Interviewer: Which surface of the target, a PTS EIIA type-2 domain-containing protein from unclassified Spirochaetota, does this 66-residue minibinder cover? Here are the sequences.

Target: MNIQLKDYLSINRVLFTSSSTKEEVMDELIKVSREDGKVENTGVFKEALLKRESIMSTGIGYGVAIPHVKLAMVKEFFITIFIHKRGVSWESLDNKPVHIILLIAGPENQQEKYLRILAKLVYVIKNPENRKKLLQYNTKYEVYSAFNVE

Starting binder: SLEEAFERLFRADEEGAEEAFEELVEEIVEGGDPELLEILRRLFVDFPESVSRKLKEAEERARRRQ

Predicted structure:
């Protein structure tokens, strides 16, 4: 099975946010994902996200965070993309604010597929040209289209 | 190359994914990028020990090569 990133994306799960705190951004990520039909139990989903963050921040540096969860209630892998132009604290590896937030969620017991998708996102977002372009965009369509190139 | 290694992992099927991951890790070590290994180790901290230990050991090897 070949994986395409576009299969996990939707323009309905791309948002520009200005929320002031990590927790508020997480609440927005969950809300957007629920409104697009990807999350049914927001309380369980939030608890799982916070539990993952408590182990070690998903802020990887370069202004990027990749919050992620594995939950049985999630039937298929999906990605939700937020852009935070001003930046929000995420307790990142480099202690700098986060501007690009890539939520990944998927089913339990598909670790190999989870690993492949997560690794691909790291490779794409570690490229400084990609980050620069994403932060210059002002529309959901531009951001969505940037990830659809395969 | 590093790009090719990431693409092989991304395109792998379930049977080939472990080998592709091992090849990617070794490519990063050869390229001398322990920072990338640290990023992967931190992101994969809640993955099975076989994954997280492999990344930790590779990070150590890459730092020694510098």
């Amino acid at each position: 099975m070949n994986i395409q990133l576009k299969d996990y994306l939707s323009i309905n799960r791309v948002l520009f946010t200005s929320s002031s705190t990590k927790e508020e951004v997480m609440d927005e990520l969950i809300k957007v994902s629920r409104e697009d039909g990807k999350v049914e139990n927001t309380g369980v989903f939030k608890e799982a996200l916070l539990k993952r963050e408590s182990i070690m921040s998903t802020g990887i540096g370069y202004g990027v965070a990749i919050p992620h969860v594995k939950l049985a209630m999630v039937k298929e892998f999906f990605i939700t993309i937020f852009i935070h132009k001003r930046g929000v604290s995420w307790e990142s590896l480099d202690n700098k604010p986060v501007h690009i937030i890539l939520l990944i969620a998927g089913p339990e017991n598909q670790q190999e597929k989870y690993l492949r998708i997560l690794a691909k996102l790291v490779y794409v977002i570690k490229n400084p040209e990609n980050r620069k372009k994403l932060l210059q965009y002002n529309t959901k369509y531009e951001v969505y289209s940037a990830f659809n190139v395969e | 190359s590093l790009e090719e290694a990431f693409e092989r992992l991304f395109r792998a099927d379930e049977e080939g994914a472990e080998e592709a991951f091992e090849e990617l890790v070794e490519e990063i070590v050869e390229g001398g990028d322990p920072e990338l290994l640290e990023i992967l180790r931190r992101l994969f901290v809640d993955f099975p020990e076989s994954v997280s230990r492999k990344l930790k050991e590779a990070e150590e090897r890459a730092r020694r090569r510098q």

Designer: It covers the target helix running from Q111 to K126 and a neighboring patch that includes R52, M56, I60 and H68. Binder helix 1 lies along the former, and helix 3 reaches across both. All structures and binding outcomes here come from computation, not measurement.

Interviewer: What does R11E, at the end of binder helix 1, do?

Designer: Predicted binding is stronger, so it joins the parent sequence, the best design so far. R11 only grazes the target's N-terminus and R116. E11 rests against target N2, and binder F10 gains a backbone hydrogen bond with target I3. Removing a positive charge near R116 may be what helps.

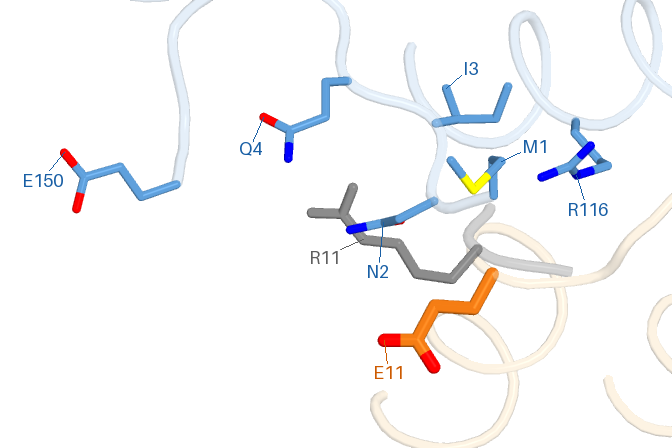
R11E near target N2, I3 and R116, with the old side chain gray, the new one orange and target residues blue. Throughout, dashed lines are the polar contacts of just the one model drawn; the text follows the consensus of the predictions, so the two can differ.

Interviewer: And E18R, in helix 2?

Designer: The calculation is indifferent, and the parent sequence stays. E18 has no lasting contact, while R18 forms a salt bridge with target E112. Binder E14 stops packing on that residue, however, and the exchange brings no net benefit.

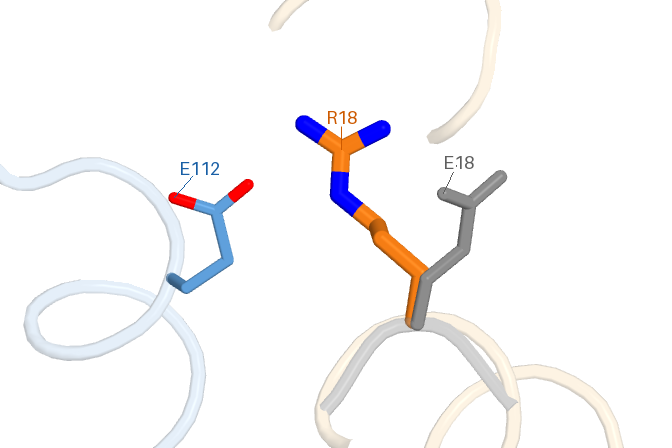
E18R with target E112.

Interviewer: How does L9E fare, back in helix 1?

Designer: It is heavily disfavored by the calculation. L9 packs against target L115 and R116, and its backbone hydrogen-bonds to R116. E9 holds none of this, the binder shifts, and its F10 loses both backbone hydrogen bonds. A charge probably suits this greasy spot poorly.

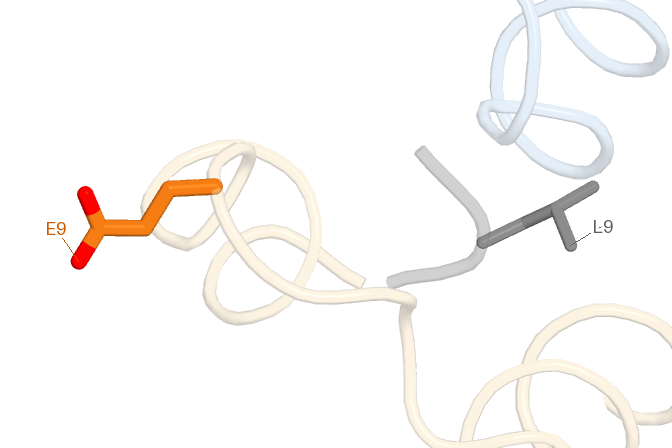
L9E, with the old binder laid onto the new pose.

Interviewer: What about E14H, A17Y, E38V and L43K together?

Designer: Predicted binding is much weaker. In the parent sequence, E14 and A17 touch target E112, E38 touches L93, and L43 sits against I60 and I66. The variant cannot be placed reliably on the target. Lysine among isoleucines is a suspect, but this step cannot separate the mutations.

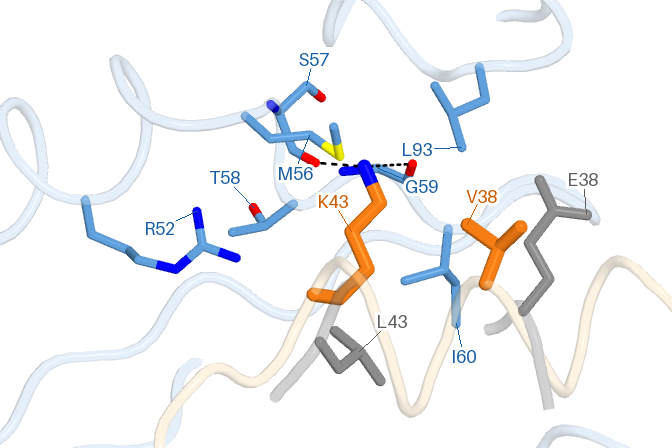
L43K and E38V with target R52, M56, I60 and L93.

Interviewer: Does E3D, near the start of helix 1, matter?

Designer: Yes, it is favored by the calculation and carried forward. E3 hardly reaches target Y123, whereas D3 packs against it and forms a hydrogen bond. The shorter side chain may hold its carboxylate there more readily.

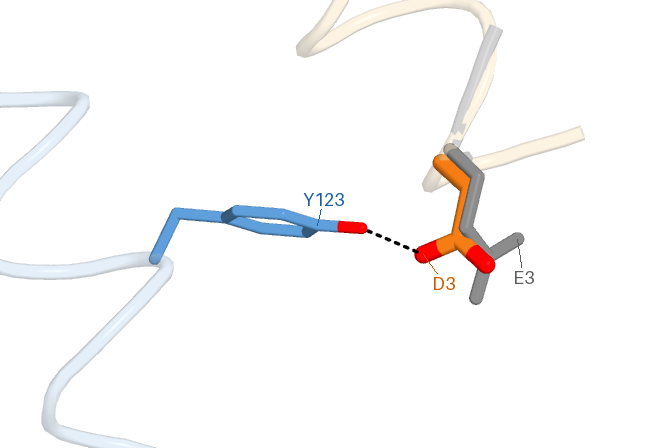
E3D with target Y123.

Interviewer: What does E18R do with D3 in place?

Designer: Predicted binding is again about level, so it is left out. This time neither glutamate nor arginine makes a steady contact, which suggests the earlier salt bridge is marginal.

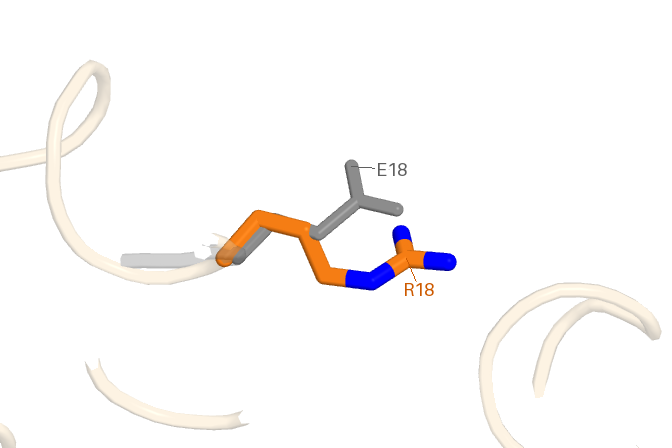
Close-up of E18R on the binder.

Interviewer: What happens with L36K, in helix 3?

Designer: Predicted binding becomes far weaker. L36 only brushes target V122 and K126, and K36 has no stable contact. Binder D3 also loses Y123, and L9 loses L115. A lysine near K126 could disturb how the helices sit, though such light contacts hardly explain so large an effect.

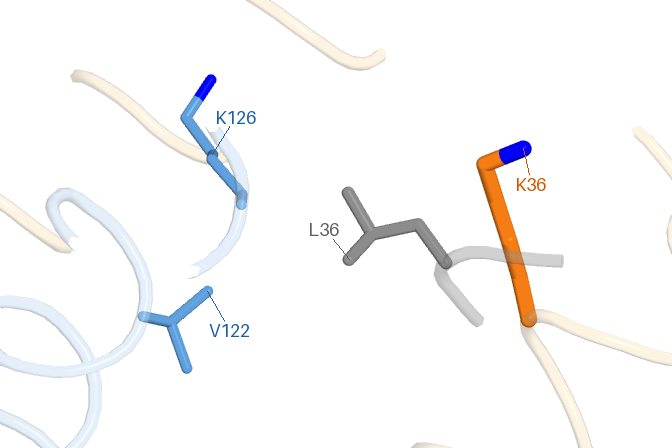
L36K with target V122 and K126.

Interviewer: And F10L, in helix 1?

Designer: The calculation strongly disfavors it. The F10 ring lies against target A119, K120 and Y123. Leucine keeps the backbone hydrogen bonds to I3 and R116 and packs on I3 and K120, but misses A119 and Y123. The ring's breadth and reach appear to matter.

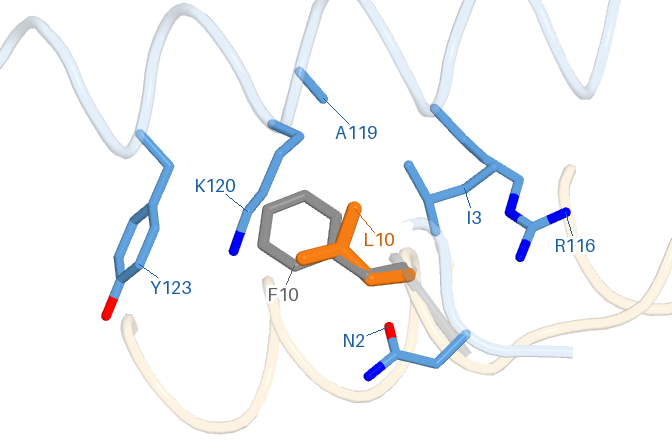
F10L with target I3, R116, A119, K120 and Y123.

Interviewer: What does L43K do alone, at the end of helix 3?

Designer: It makes predicted binding much weaker. L43 nestles among target T58, I60, I66 and H68, with its backbone hydrogen-bonded to R52 and H68. With lysine, no dependable binding position emerges, probably because burying a charge there is costly. This mutation could by itself account for the earlier combined result.

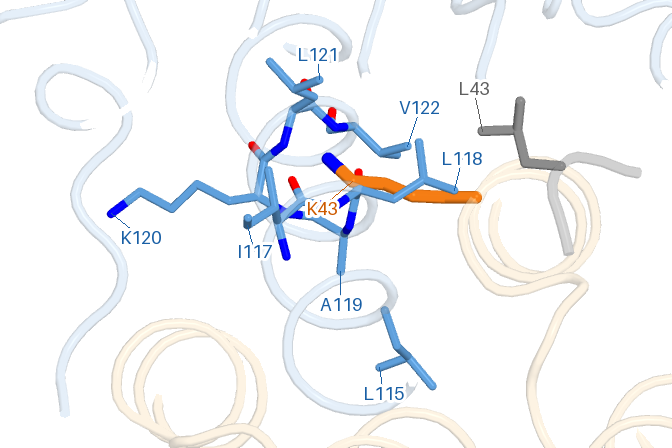
L43K laid onto the earlier design's pose, with target L115, L118, A119 and V122.

Interviewer: How about combining L9F, A17N, F21K and F44Q?

Designer: That set is sharply disfavored by the calculation. Binder L9, F21 and F44 all pack on target L115, while A17 touches E112. The variant's placement is too uncertain to read contacts from. Losing hydrophobic cover around L115 is a plausible cause, though no single mutation can be blamed.

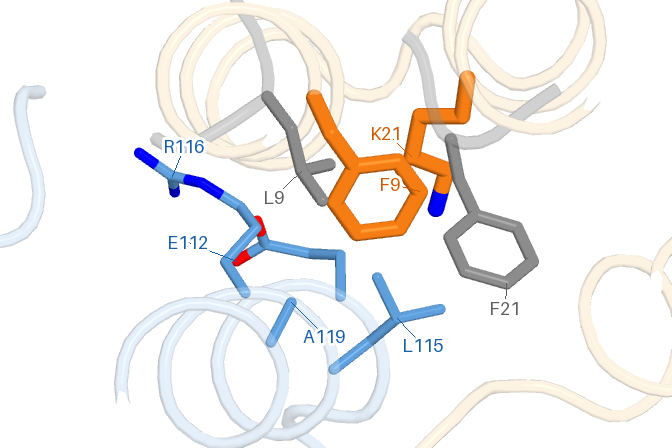
L9F and F21K laid onto the earlier design's pose, with target E112, L115, R116 and A119.

Interviewer: And E23A, P34I, F44Y and D46N?

Designer: Predicted binding is stronger, and all four enter the parent sequence. Y44, in helix 3, keeps the ring's packing on target L115 and L118 and adds hydrogen bonds to the backbone of L115 and A119. In the following loop, N46 gives up aspartate's salt bridge with R52. Positions 23 and 34 make no steady contact before or after. Elsewhere, binder D33 pairs with K126 and E35 hydrogen-bonds to Y62. The tyrosine hydroxyl is an attractive explanation, but the credit belongs to the group.

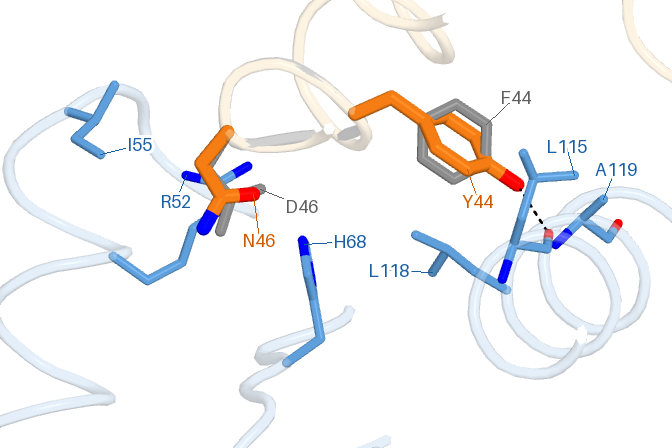
F44Y and D46N with target R52, H68, L115, L118 and A119.

Interviewer: What comes of I39Y, in the middle of helix 3?

Designer: It is disfavored by the calculation. Like isoleucine, tyrosine packs on target I60 and Y62, and it adds G61. But binder E35 loses its hydrogen bond to Y62, and D33 and L36 lose K126. The larger ring may push that end of the helix away.

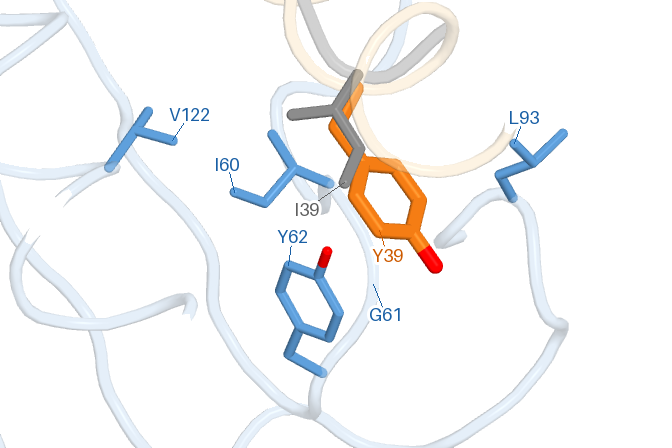
I39Y with target I60, G61 and Y62.

Interviewer: And its neighbor, E38Q?

Designer: Predicted binding hardly moves, and E38 stays. Glutamine touches target L93 more lightly than glutamate does, and the salt bridge from binder D33 to K126 drops out. Neither seems essential.

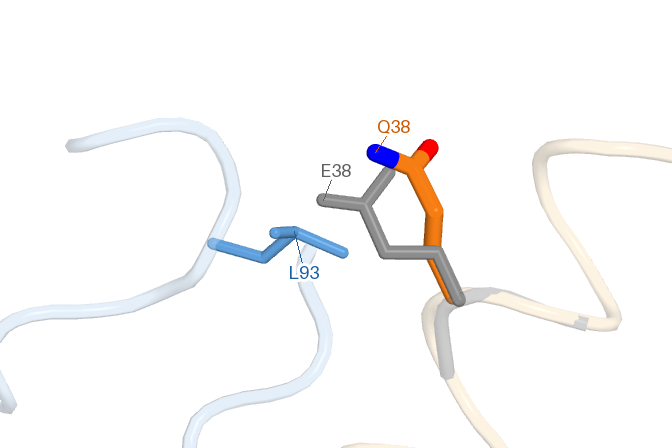
E38Q with target L93.

Interviewer: What about V45A, in the loop after helix 3?

Designer: The calculation has no real preference, so valine remains. V45 packs on target I55 and M56, which alanine only skims, while binder N46 gains contact with R52. This edge of the interface seems to tolerate a smaller side chain.

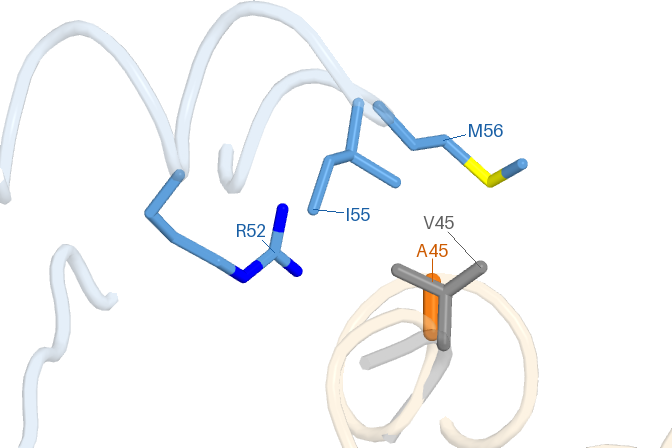
V45A with target R52, I55 and M56.

Interviewer: How does E11Y compare?

Designer: Predicted binding is essentially unchanged, and it is not kept. Both side chains rest on target N2. Since a neutral residue does as well, the earlier gain probably owes more to removing arginine than to adding a negative charge.

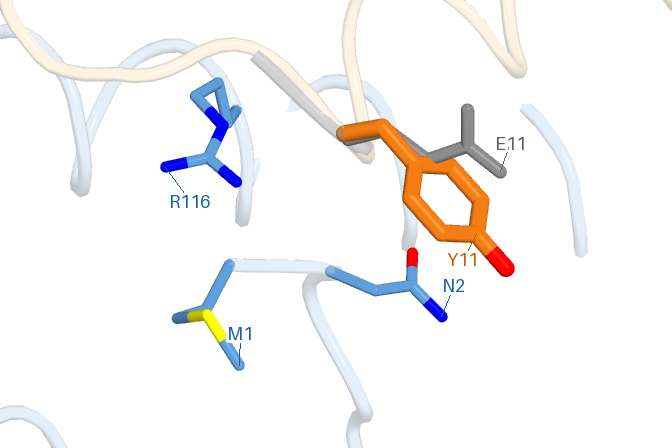
E11Y with target M1, N2 and R116.

Interviewer: What do D3S, L9K, E11D and R42K do together?

Designer: They leave predicted binding far weaker. The binder shifts, and positions 3, 9 and 11 lose their holds on target Y123, L115, R116 and N2. In helix 3, R42 packs on M56 and L93 and hydrogen-bonds to R52 through its backbone, whereas K42 makes only glancing contact. A charge at position 9 echoes L9E, though it is not isolated here.

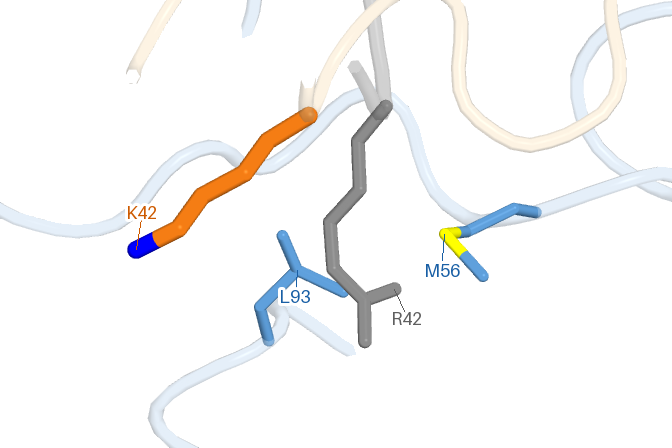
R42K with target M56 and L93.

Interviewer: And D3E, E11K, Y44H and F47A?

Designer: Predicted binding is weaker. E3 still hydrogen-bonds to target Y123, so that bond is not unique to aspartate, and K11 still touches N2. H44 packs on L115 and L118 but lacks tyrosine's hydrogen bonds. In the loop, A47 gives up the F47 ring's packing on Q111, Y114, L115 and L118. Those losses may contribute, as may the positive charge at 11.

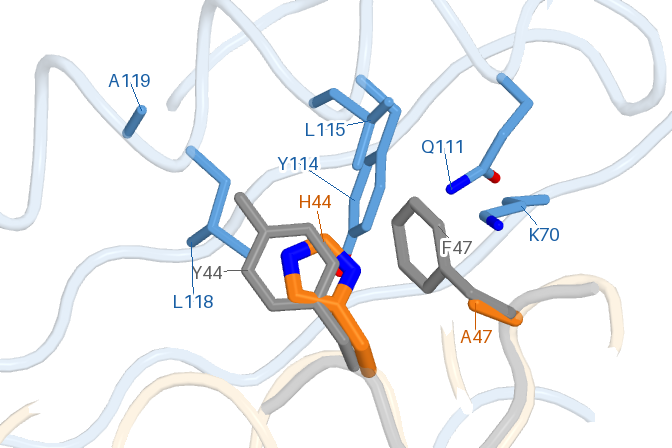
Y44H and F47A with target Q111, Y114, L115, L118 and A119.

Interviewer: What about D3E, F10L, L43S and Y44F?

Designer: The calculation disfavors them by a wide margin. E3 and F44 keep their packing but lose their hydrogen bonds, and L10 again misses target A119 and Y123. S43 retains only L118 from leucine's pocket. F10L is very costly alone, so the others' shares are unclear.

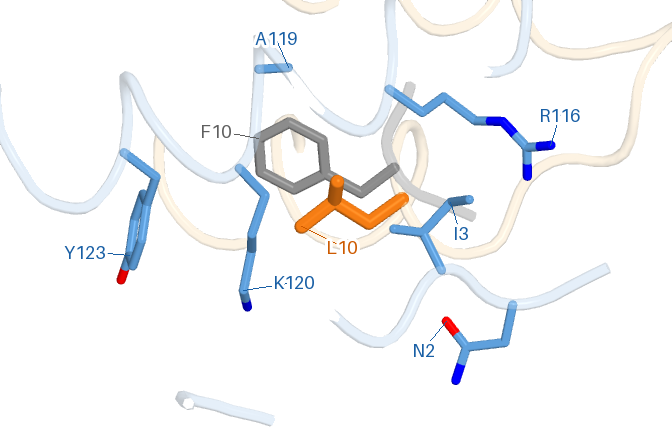
F10L with target I3, R116, A119, K120 and Y123.

Interviewer: Which design comes out best overall?

Designer: The one carrying E3D, R11E, E23A, P34I, F44Y and D46N. Its predicted binding is much stronger than the starting binder's, and its interface is modelled with confidence.

Final binder: SLDEAFERLFEADEEGAEEAFEALVEEIVEGGDIELLEILRRLYVNFPESVSRKLKEAEERARRRQ

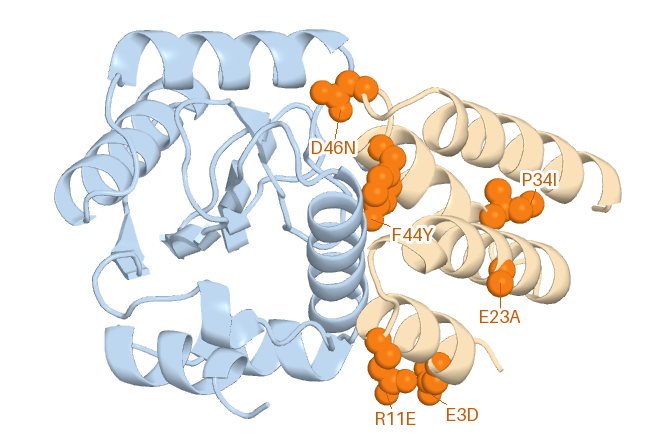
The final complex, with the target pale blue, the binder pale orange and side chains that differ from the start as orange spheres.

Interviewer: So what does this target want from a binder?

Designer: The predictions favor hydrophobic side chains at the heart of the interface. Binder L9 covers target L115 and R116, the aromatic F10 spans A119, K120 and Y123, and L43 fills the pocket by I60 and I66. Leucine at 36 and a compact isoleucine at 39 also suit the site. Y44 and F47 add rings against L115 and L118, although the evidence for them comes only from combined mutations.

At the rim, the predictions favor aspartate at 3, facing target Y123, and glutamate or tyrosine over arginine at 11. Positions 18, 38 and 45 tolerate the substitutions tried. The things to avoid are a charge at 9, 36 or 43, a smaller side chain at 10 and a bulky ring at 39.